Designing a minibinder against PevD1

PevD1 is an effector protein from the fungal plant pathogen Verticillium dahliae. The site in question consisted of a patch of strands and the surrounding loops.

Target sequence: APASPGSTGAPPDPNMYENIDIADFNVRKGEDGTIKYVNFKLSGDDADGLLCEAQNPGLPSNVITCGESKYRFALSSGKQYEFALSLYHELGLAVGFYGTGEIFTHCRAGGLGDFICQQQNPTTIVIDSLPDAPAEA

Starting binder, 94 residues: NNLVINGVKDPRFQRLFREFLAFLEERGFPNIAFYEAMEEAGDDPEEQRRIMRTFLEEMMGNLRRTHSAGRLSDADYRRLMAMAREAMRMLDAQ

Co-folded model of the target and the binder:
Amino acid sequence: APASPGSTGAPPDPNMYENIDIADFNVRKGEDGTIKYVNFKLSGDDADGLLCEAQNPGLPSNVITCGESKYRFALSSGKQYEFALSLYHELGLAVGFYGTGEIFTHCRAGGLGDFICQQQNPTTIVIDSLPDAPAEA
Amino acid sequence: NNLVINGVKDPRFQRLFREFLAFLEERGFPNIAFYEAMEEAGDDPEEQRRIMRTFLEEMMGNLRRTHSAGRLSDADYRRLMAMAREAMRMLDAQ
């Protein structure tokens, strides 16, 4: 849509954010809490069911690229839930959408002393071009 | 933190640009793609200058959008834009 010069009353630009649907998020962890594997499917404006995964990513992990795409993720501990994902959709050097959300999981014994933690709810993480909100107080 | 700037030797520019990046990061701008591009450019000063110019142009646009959305204070916006314009001026003097 055309921008109106000098106006600040225009409706929000729909391209200022992206809804990222996270599906099938799961983590395999050892009995000591070491994360052995993380994977999930990512769907957004430029992806539909894109596989994002890493072996031995650490917690928190480094930033990891999903396949051969411009989507990236980092795994971390959540404040309310055990796991959080930071998501990155790079569009340029200073242009991209970023955001963080927590994933609700349930963990079960996975054999060999491991645990498998699987996503329980449909989860959408909103990413946008604005700075991250301050941490909740 | 290990950013090497060979594209502009002037220590005033280097301090300004590092302060600009730090201020942006304090305000939640992650700058990941910029750091990756500078690492890929290595010691090539012309490539570094091209990357820094593109970054500044895109970041000024991002700052305008963030400010218009109410997510960046007037004071921070004015300061960041002034830093970006000064850095652009110094790049153009190369």
């Amino acid at each position: 849509a055309p921008a109106s010069p000098g106006s600040t009353g225009a409706p929000p630009d729909p391209n200022m954010y992206e809804n990222i649907d996270i599906a099938d998020f799961n983590v395999r962890k050892g009995e000591d809490g070491t994360i052995k594997y993380v994977n999930f499917k990512l769907s957004g404006d430029d992806a539909d069911g894109l596989l994002c995964e890493a072996q031995n990513p650490g917690l928190p992990s480094n930033v990891i690229t999903c396949g051969e795409s411009k989507y990236r993720f980092a795994l971390s501990s959540g404040k309310q839930y055990e796991f959080a994902l930071s998501l990155y959709h790079e569009l340029g050097l200073a242009v991209g959408f970023y955001g963080t959300g927590e994933i609700f999981t349930h963990c079960r014994a996975g054999g060999l002393g491991d645990f498998i933690c699987q996503q329980q709810n449909p989860t959408t993480i909103v990413i946008d071009s604005l700075p991250d909100a301050p941490a909740e107080a | 933190n290990n950013l090497v700037i060979n594209g502009v030797k002037d220590p005033r520019f280097q301090r300004l640009f590092r302060e600009f990046l730090a201020f942006l990061e304090e305000r939640g701008f992650p700058n990941i793609a910029f750091y990756e591009a500078m690492e890929e450019a290595g010691d090539d000063p012309e490539e570094q200058r091209r990357i820094m110019r593109t970054f500044l142009e895109e970041m000024m646009g991002n700052l305008r959008r963030t400010h218009s959305a109410g997510r960046l204070s007037d004071a921070d916006y004015r300061r960041l834009m002034a830093m970006a314009r000064e850095a652009m001026r110094m790049l153009d003097a190369q």

At the start, the binder's second helix and the loop before it met target strand residues Arg72, Tyr88 and Tyr98, while its third helix lay along the target loop containing Leu93 and Ala94 and reached Leu130. All structures and outcomes here came from computational prediction, not from an assay. Each variant was made from, and compared with, the best design so far, the incumbent.

The first variant, R85E, reversed a charge on binder helix 4, where Arg85 had no lasting contact with the target. It scored slightly above the start and became the incumbent. Glu85 made no steady contact either, so the interface did not explain the gain.

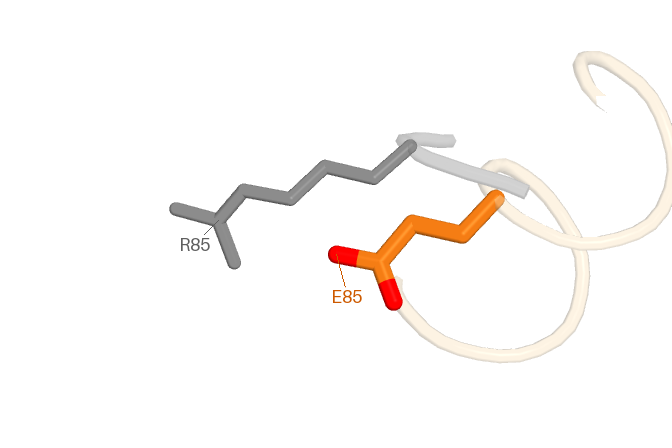
R85E, with the old side chain gray and the new one orange; target residues, blue in close-ups, are too distant to appear. Dashes in these pictures mark polar contacts in a single prediction; some don't hold up in repeat predictions, and the text doesn't count them.

Next came A33K with T66Y. In helix 2, Ala33 had rested against target Glu90 and Leu93; in helix 3, Thr66 had met target Leu130 and Pro131. The pair was predicted to be deleterious. The binder could no longer be placed reliably, perhaps because one or both larger side chains crowded the interface.

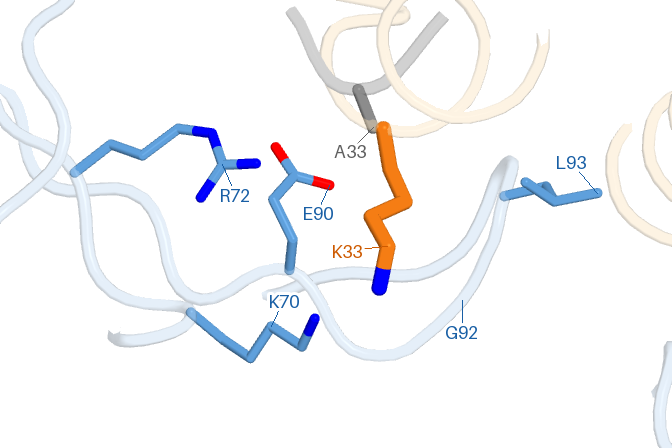
A33K, with target Lys70, Arg72, Glu90 and Leu93.

Q14R, I32Q and R65M were tried together. Gln14 in helix 1 had no steady partner, Ile32 in helix 2 lay against target Val63 and Tyr88, and Arg65 in helix 3 grazed target Val95. This variant scored far below the incumbent, and its placement was uncertain. Making a hydrophobic contact polar at position 32 was a plausible cause, though not an isolated one.

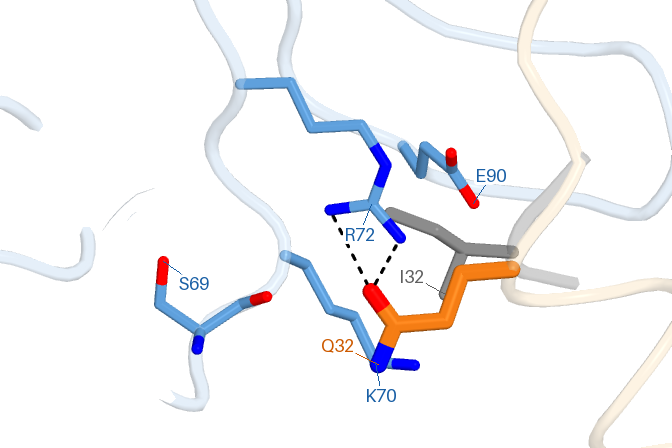
I32Q, with the old binder overlaid on the new pose, near target Lys70, Arg72 and Glu90.

P30F replaced a binder loop proline that sat against target Tyr88 and Tyr98. The substitution was expected to reduce affinity. Phe30 met target Val63 instead, and although binder Asn31 gained hydrogen bonds, Ile32 lost target Tyr88 and Ala33 lost target Leu93. Proline's compact, rigid ring probably both fitted the tyrosines and shaped the loop.

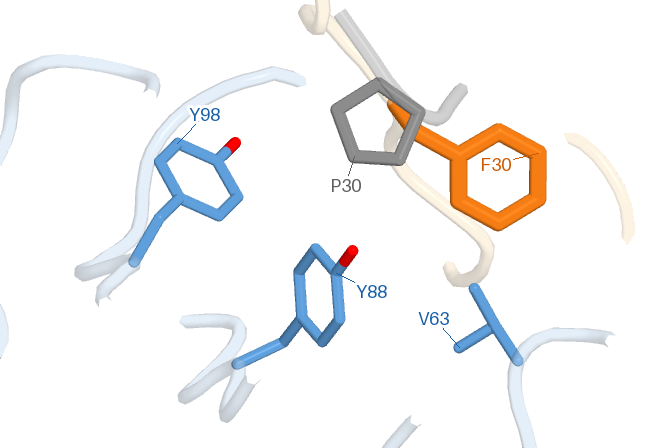
P30F, with target Val63, Tyr88 and Tyr98.

F29Y and R71F changed two binder loops. Phe29 had touched target Pro131, while Arg71 lay on target Leu130 and hydrogen-bonded to the Pro131 backbone. Together they scored below the incumbent. Tyr29 kept its proline contact, and Phe71 met target Leu130 and Pro134 but could not supply the hydrogen bond. That loss may have mattered, although the two substitutions were not separated.

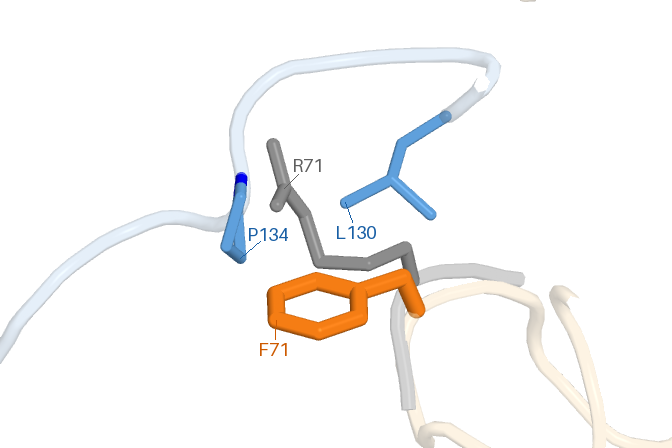
R71F, with the old binder overlaid on the new pose, beside target Leu130 and Pro134.

A33Y put a large ring in place of the alanine touching target Glu90 and Leu93. It was predicted to be deleterious. Tyr33 kept both partners, added target Arg72 and Tyr88, and hydrogen-bonded to the Glu90 backbone, but binder Glu36 now sat close to the like charge of target Glu90. Repulsion or crowding may have outweighed the extra contacts.

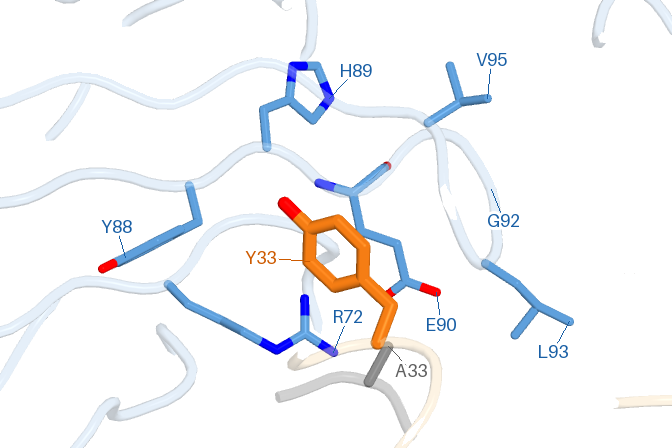
A33Y, with target Arg72, Tyr88, Glu90 and Leu93.

With G28F, a side chain was added at a binder loop glycine that only brushed target Pro131 and Asp132. The variant scored below the incumbent. Phe28 took over target Pro131 from binder Phe29, while Pro30 and Ile32 each lost a target tyrosine. The new ring apparently won its contact at its neighbours' expense.

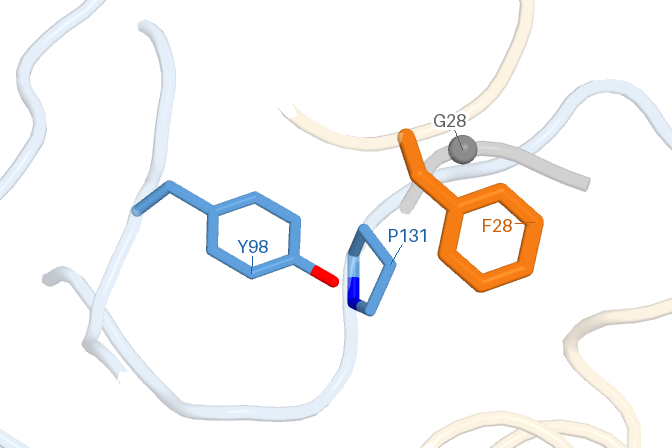
G28F, with target Tyr98 and Pro131.

Another variant combined N31G, T66S and E86R. Of the old residues, only Thr66 had steady target partners, Leu130 and Pro131; Asn31 lay in a loop and Glu86 in helix 4. The set was expected to reduce affinity, leaving R85E as the incumbent. No dependable binding arrangement emerged. Glycine might have loosened the loop, or serine weakened the packing.

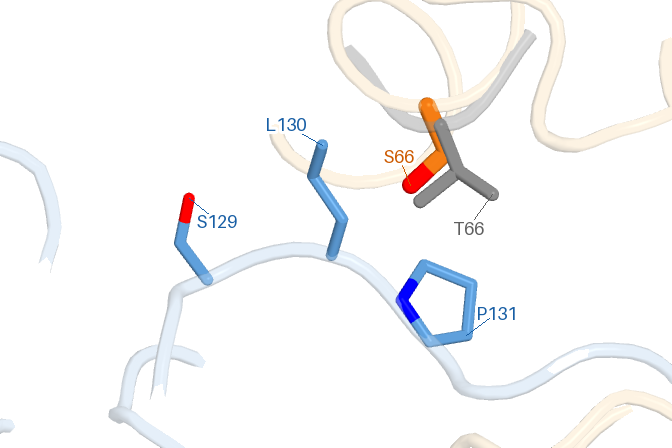
T66S, with target Ser129, Leu130 and Pro131.

N62T and R65V altered neighbouring turns of helix 3, where Asn62 hydrogen-bonded to the backbone of target Ala94 and Arg65 skimmed target Val95. This variant scored far above the incumbent and replaced it. Thr62 kept the hydrogen bond and added target Pro12, and Val65 settled against target Pro12 and Pro14. The backbone of binder Ile32 and Ala33 also gained hydrogen bonds to target Glu90, though some packing was lost elsewhere. The nonpolar surfaces of threonine and valine probably suited the proline rings, but neither substitution could be credited alone.

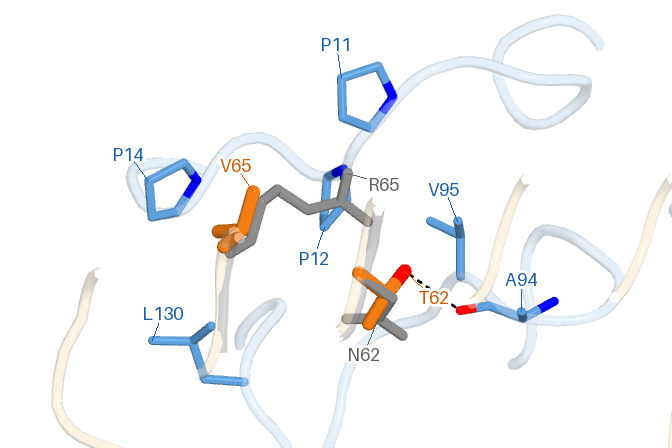
N62T and R65V, with the old binder overlaid on the new pose, near target Pro12, Pro14, Ala94 and Val95.

On that background, H67R changed a helix 3 histidine with no regular target partner. It was predicted to be neutral and was not kept. Arg67 likewise stayed out of the interface, which probably explained the indifference.

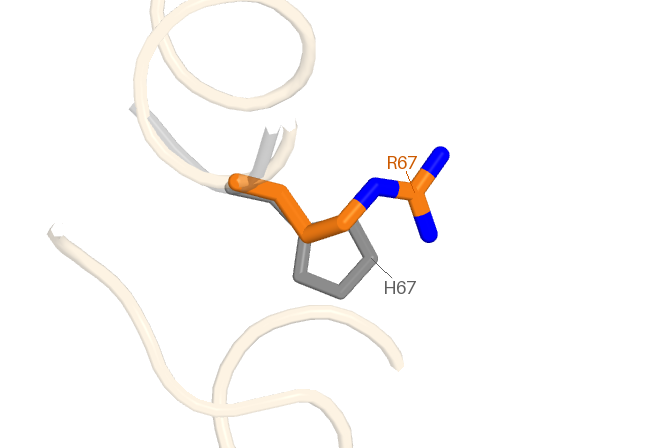
H67R, with no target residue near enough to draw.

D92E lengthened an acidic side chain in helix 4 that lay clear of the target. The variant scored level with the incumbent, which stayed. Glu92 found no partner, and a new hydrogen bond from binder Ser73 to target Glu136 brought no evident net benefit.

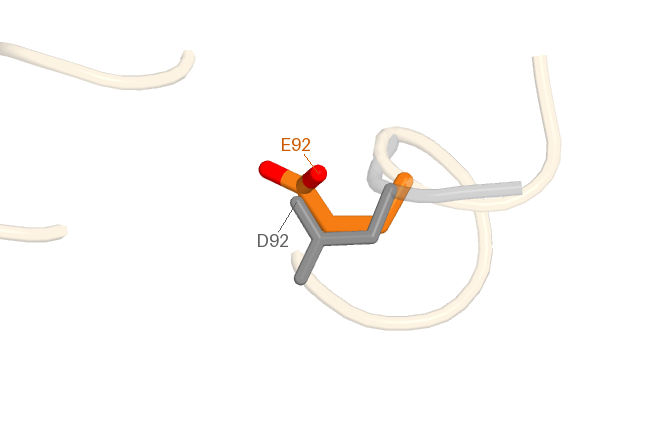
D92E, with no target residue within drawing range.

I32Q was then paired with T54E. Ile32 now touched target Val63 and Arg72, with its backbone bonded to Glu90, and Thr54 in helix 3 leaned on target Leu93. The pair was expected to reduce affinity. Both new residues retained those contacts, and Glu54 added target Thr8. The contacts alone did not explain the drop, but more polar side chains may have been poorer partners for valine and leucine.

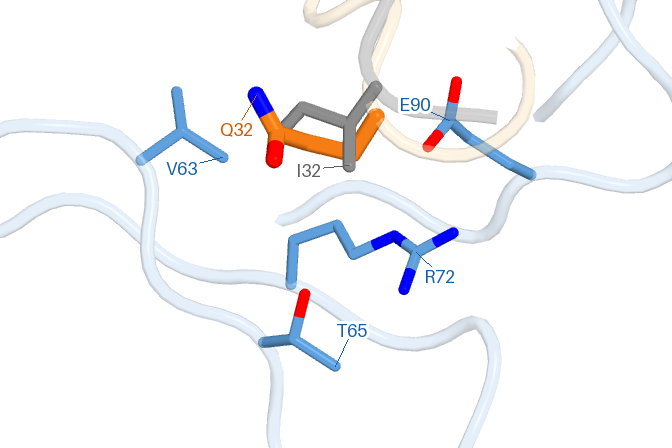
I32Q, with target Val63, Thr65, Arg72 and Glu90.

E26W, G28Y and V65F introduced three aromatic rings. Glu26 in helix 1 and Gly28 had only glancing contacts, whereas Val65 sat on target Pro12 and Pro14. The combination was predicted to be neutral and was set aside. Trp26 had no steady partner, Tyr28 met target Pro131 and Pro134, and Phe65 reached target Pro5, Pro12, Ser129 and Leu130. Binder Pro30 lost target Tyr98 and Thr62 lost target Pro12, so gains and losses may have cancelled.

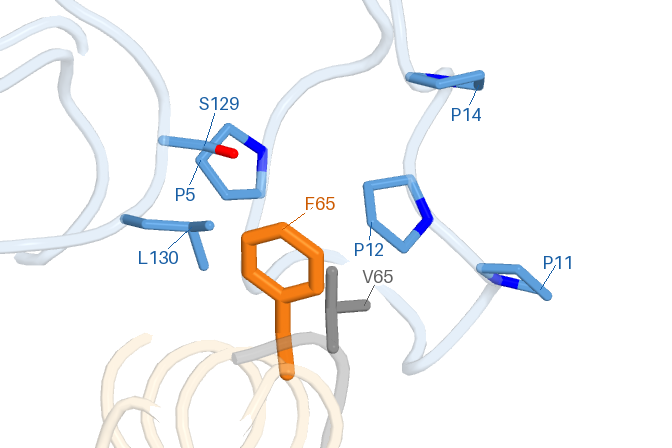
V65F, with target Pro5, Pro12, Pro14, Ser129 and Leu130.

S73R placed a positive charge on a binder loop where serine had no persistent target contact. Affinity was expected to stay about the same, and the incumbent remained. Arg73 formed a salt bridge with target Glu136, while binder Val65 lost target Pro14. An ion pair so near the target's chain end may have been too exposed or mobile to help.

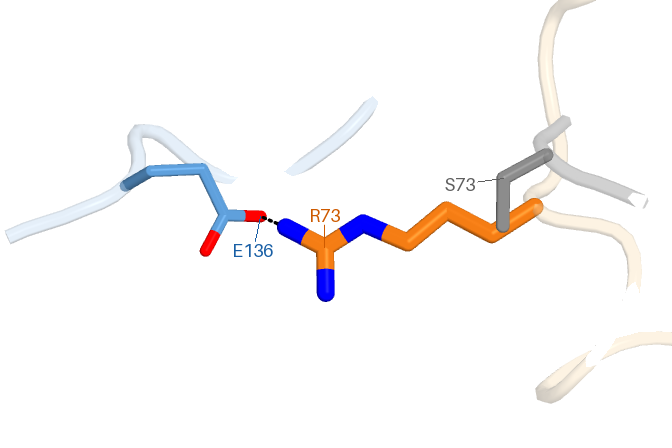
S73R, with target Glu136.

H67R returned alongside M88L in helix 4, with neither original residue engaging the target. This variant scored on a par with the incumbent and was not carried forward. Both replacements stayed off the interface, and shifts in the contacts of binder Glu58 seemed to matter little.

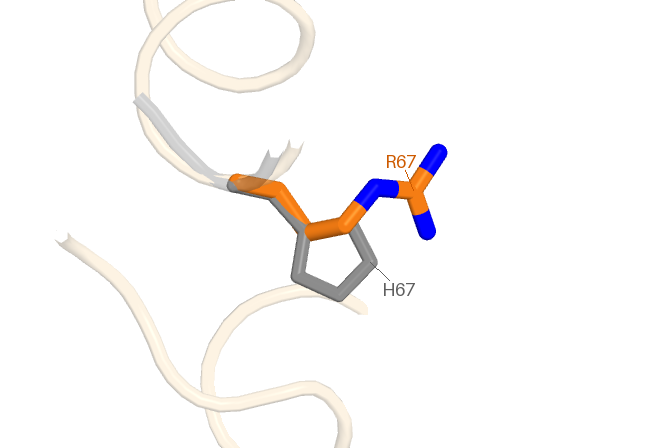
H67R, with no target residue close enough to show.

V65L was combined with T66S and E86R. Val65 lay against target Pro12 and Pro14, Thr66 by now only brushed target Leu130 and Pro131, and Glu86 had no partner. The set was predicted to be neutral and was not adopted. Leu65 held both prolines, suggesting that another aliphatic residue could serve, although binder Thr62 lost target Pro12. Tolerance of T66S and E86R here cast suspicion on the earlier N31G, but the backgrounds differed.

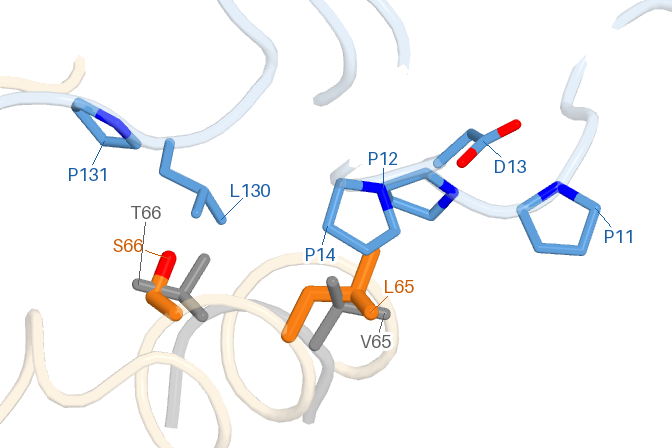
V65L and T66S, with target Pro12, Pro14, Leu130 and Pro131.

R27M was tried with S73R and D92E. Arg27 in helix 1 lightly touched target Pro131, Asp132 and Pro134, while Ser73 and Asp92 had no steady contacts. The variant was expected to enhance affinity slightly and became the incumbent. Met27 still only grazed that target loop, and neither Arg73 nor Glu92 held a partner, so the contacts left the gain unexplained. S73R and D92E had each been neutral alone, but R27M was never tested alone.

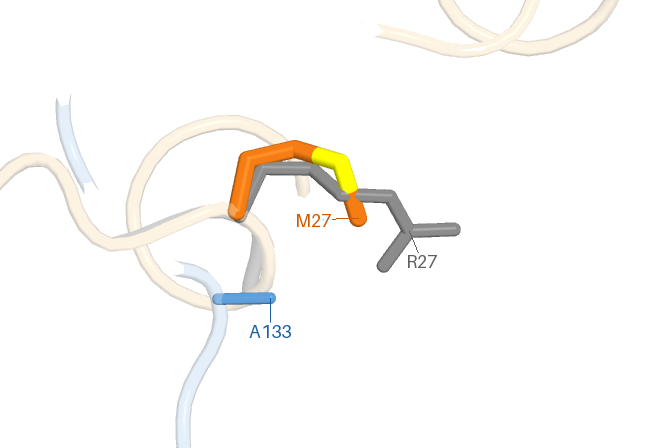
R27M, with target Ala133.

The best design overall carried R27M, N62T, R65V, S73R, R85E and D92E. It scored far above the start, and its interface was predicted with confidence.

Final sequence: NNLVINGVKDPRFQRLFREFLAFLEEMGFPNIAFYEAMEEAGDDPEEQRRIMRTFLEEMMGTLRVTHSAGRLRDADYRRLMAMAEEAMRMLEAQ

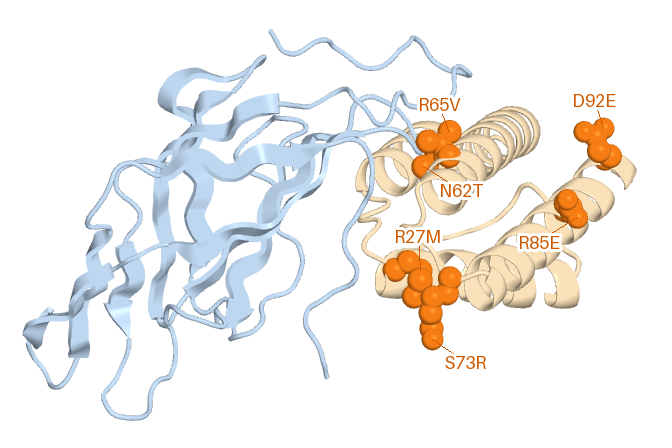
The final complex, with the target pale blue, the binder pale orange and side chains that differ from the start as orange spheres.

Taken together, the predictions favored a binder whose third helix covered two target loops. Thr54, Phe55 and Met59 provided nonpolar surface for target Leu93 and Ala94, while Glu58 hydrogen-bonded to the backbone there and at target Gly9. The largest gain came with threonine at 62, able both to hydrogen-bond and to pack, together with valine at 65 against target Pro12 and Pro14. Leucine and phenylalanine at 65 were tolerated in combinations, without improvement.

Across the rest of the site, the predictions favored binder Phe29 against target Pro131, a proline at 30 against target Tyr88 and Tyr98, a hydrophobic residue at 32 beside target Val63, and a small one at 33, with the backbone of those last two bonded to target Glu90. Complementary charges completed the interface: binder Glu36 paired with target Lys70 and Arg72, and binder Arg71 with target Asp128 and Asp132.

The clearest things to avoid were aromatic rings at binder positions 30 and 33 and phenylalanine at 28, each predicted to be deleterious alone. Glutamine at 32 and the loss of Arg71 were also suspect, though seen only in combinations. Extra contacts from bulky residues or a peripheral salt bridge were not enough by themselves to improve predicted affinity.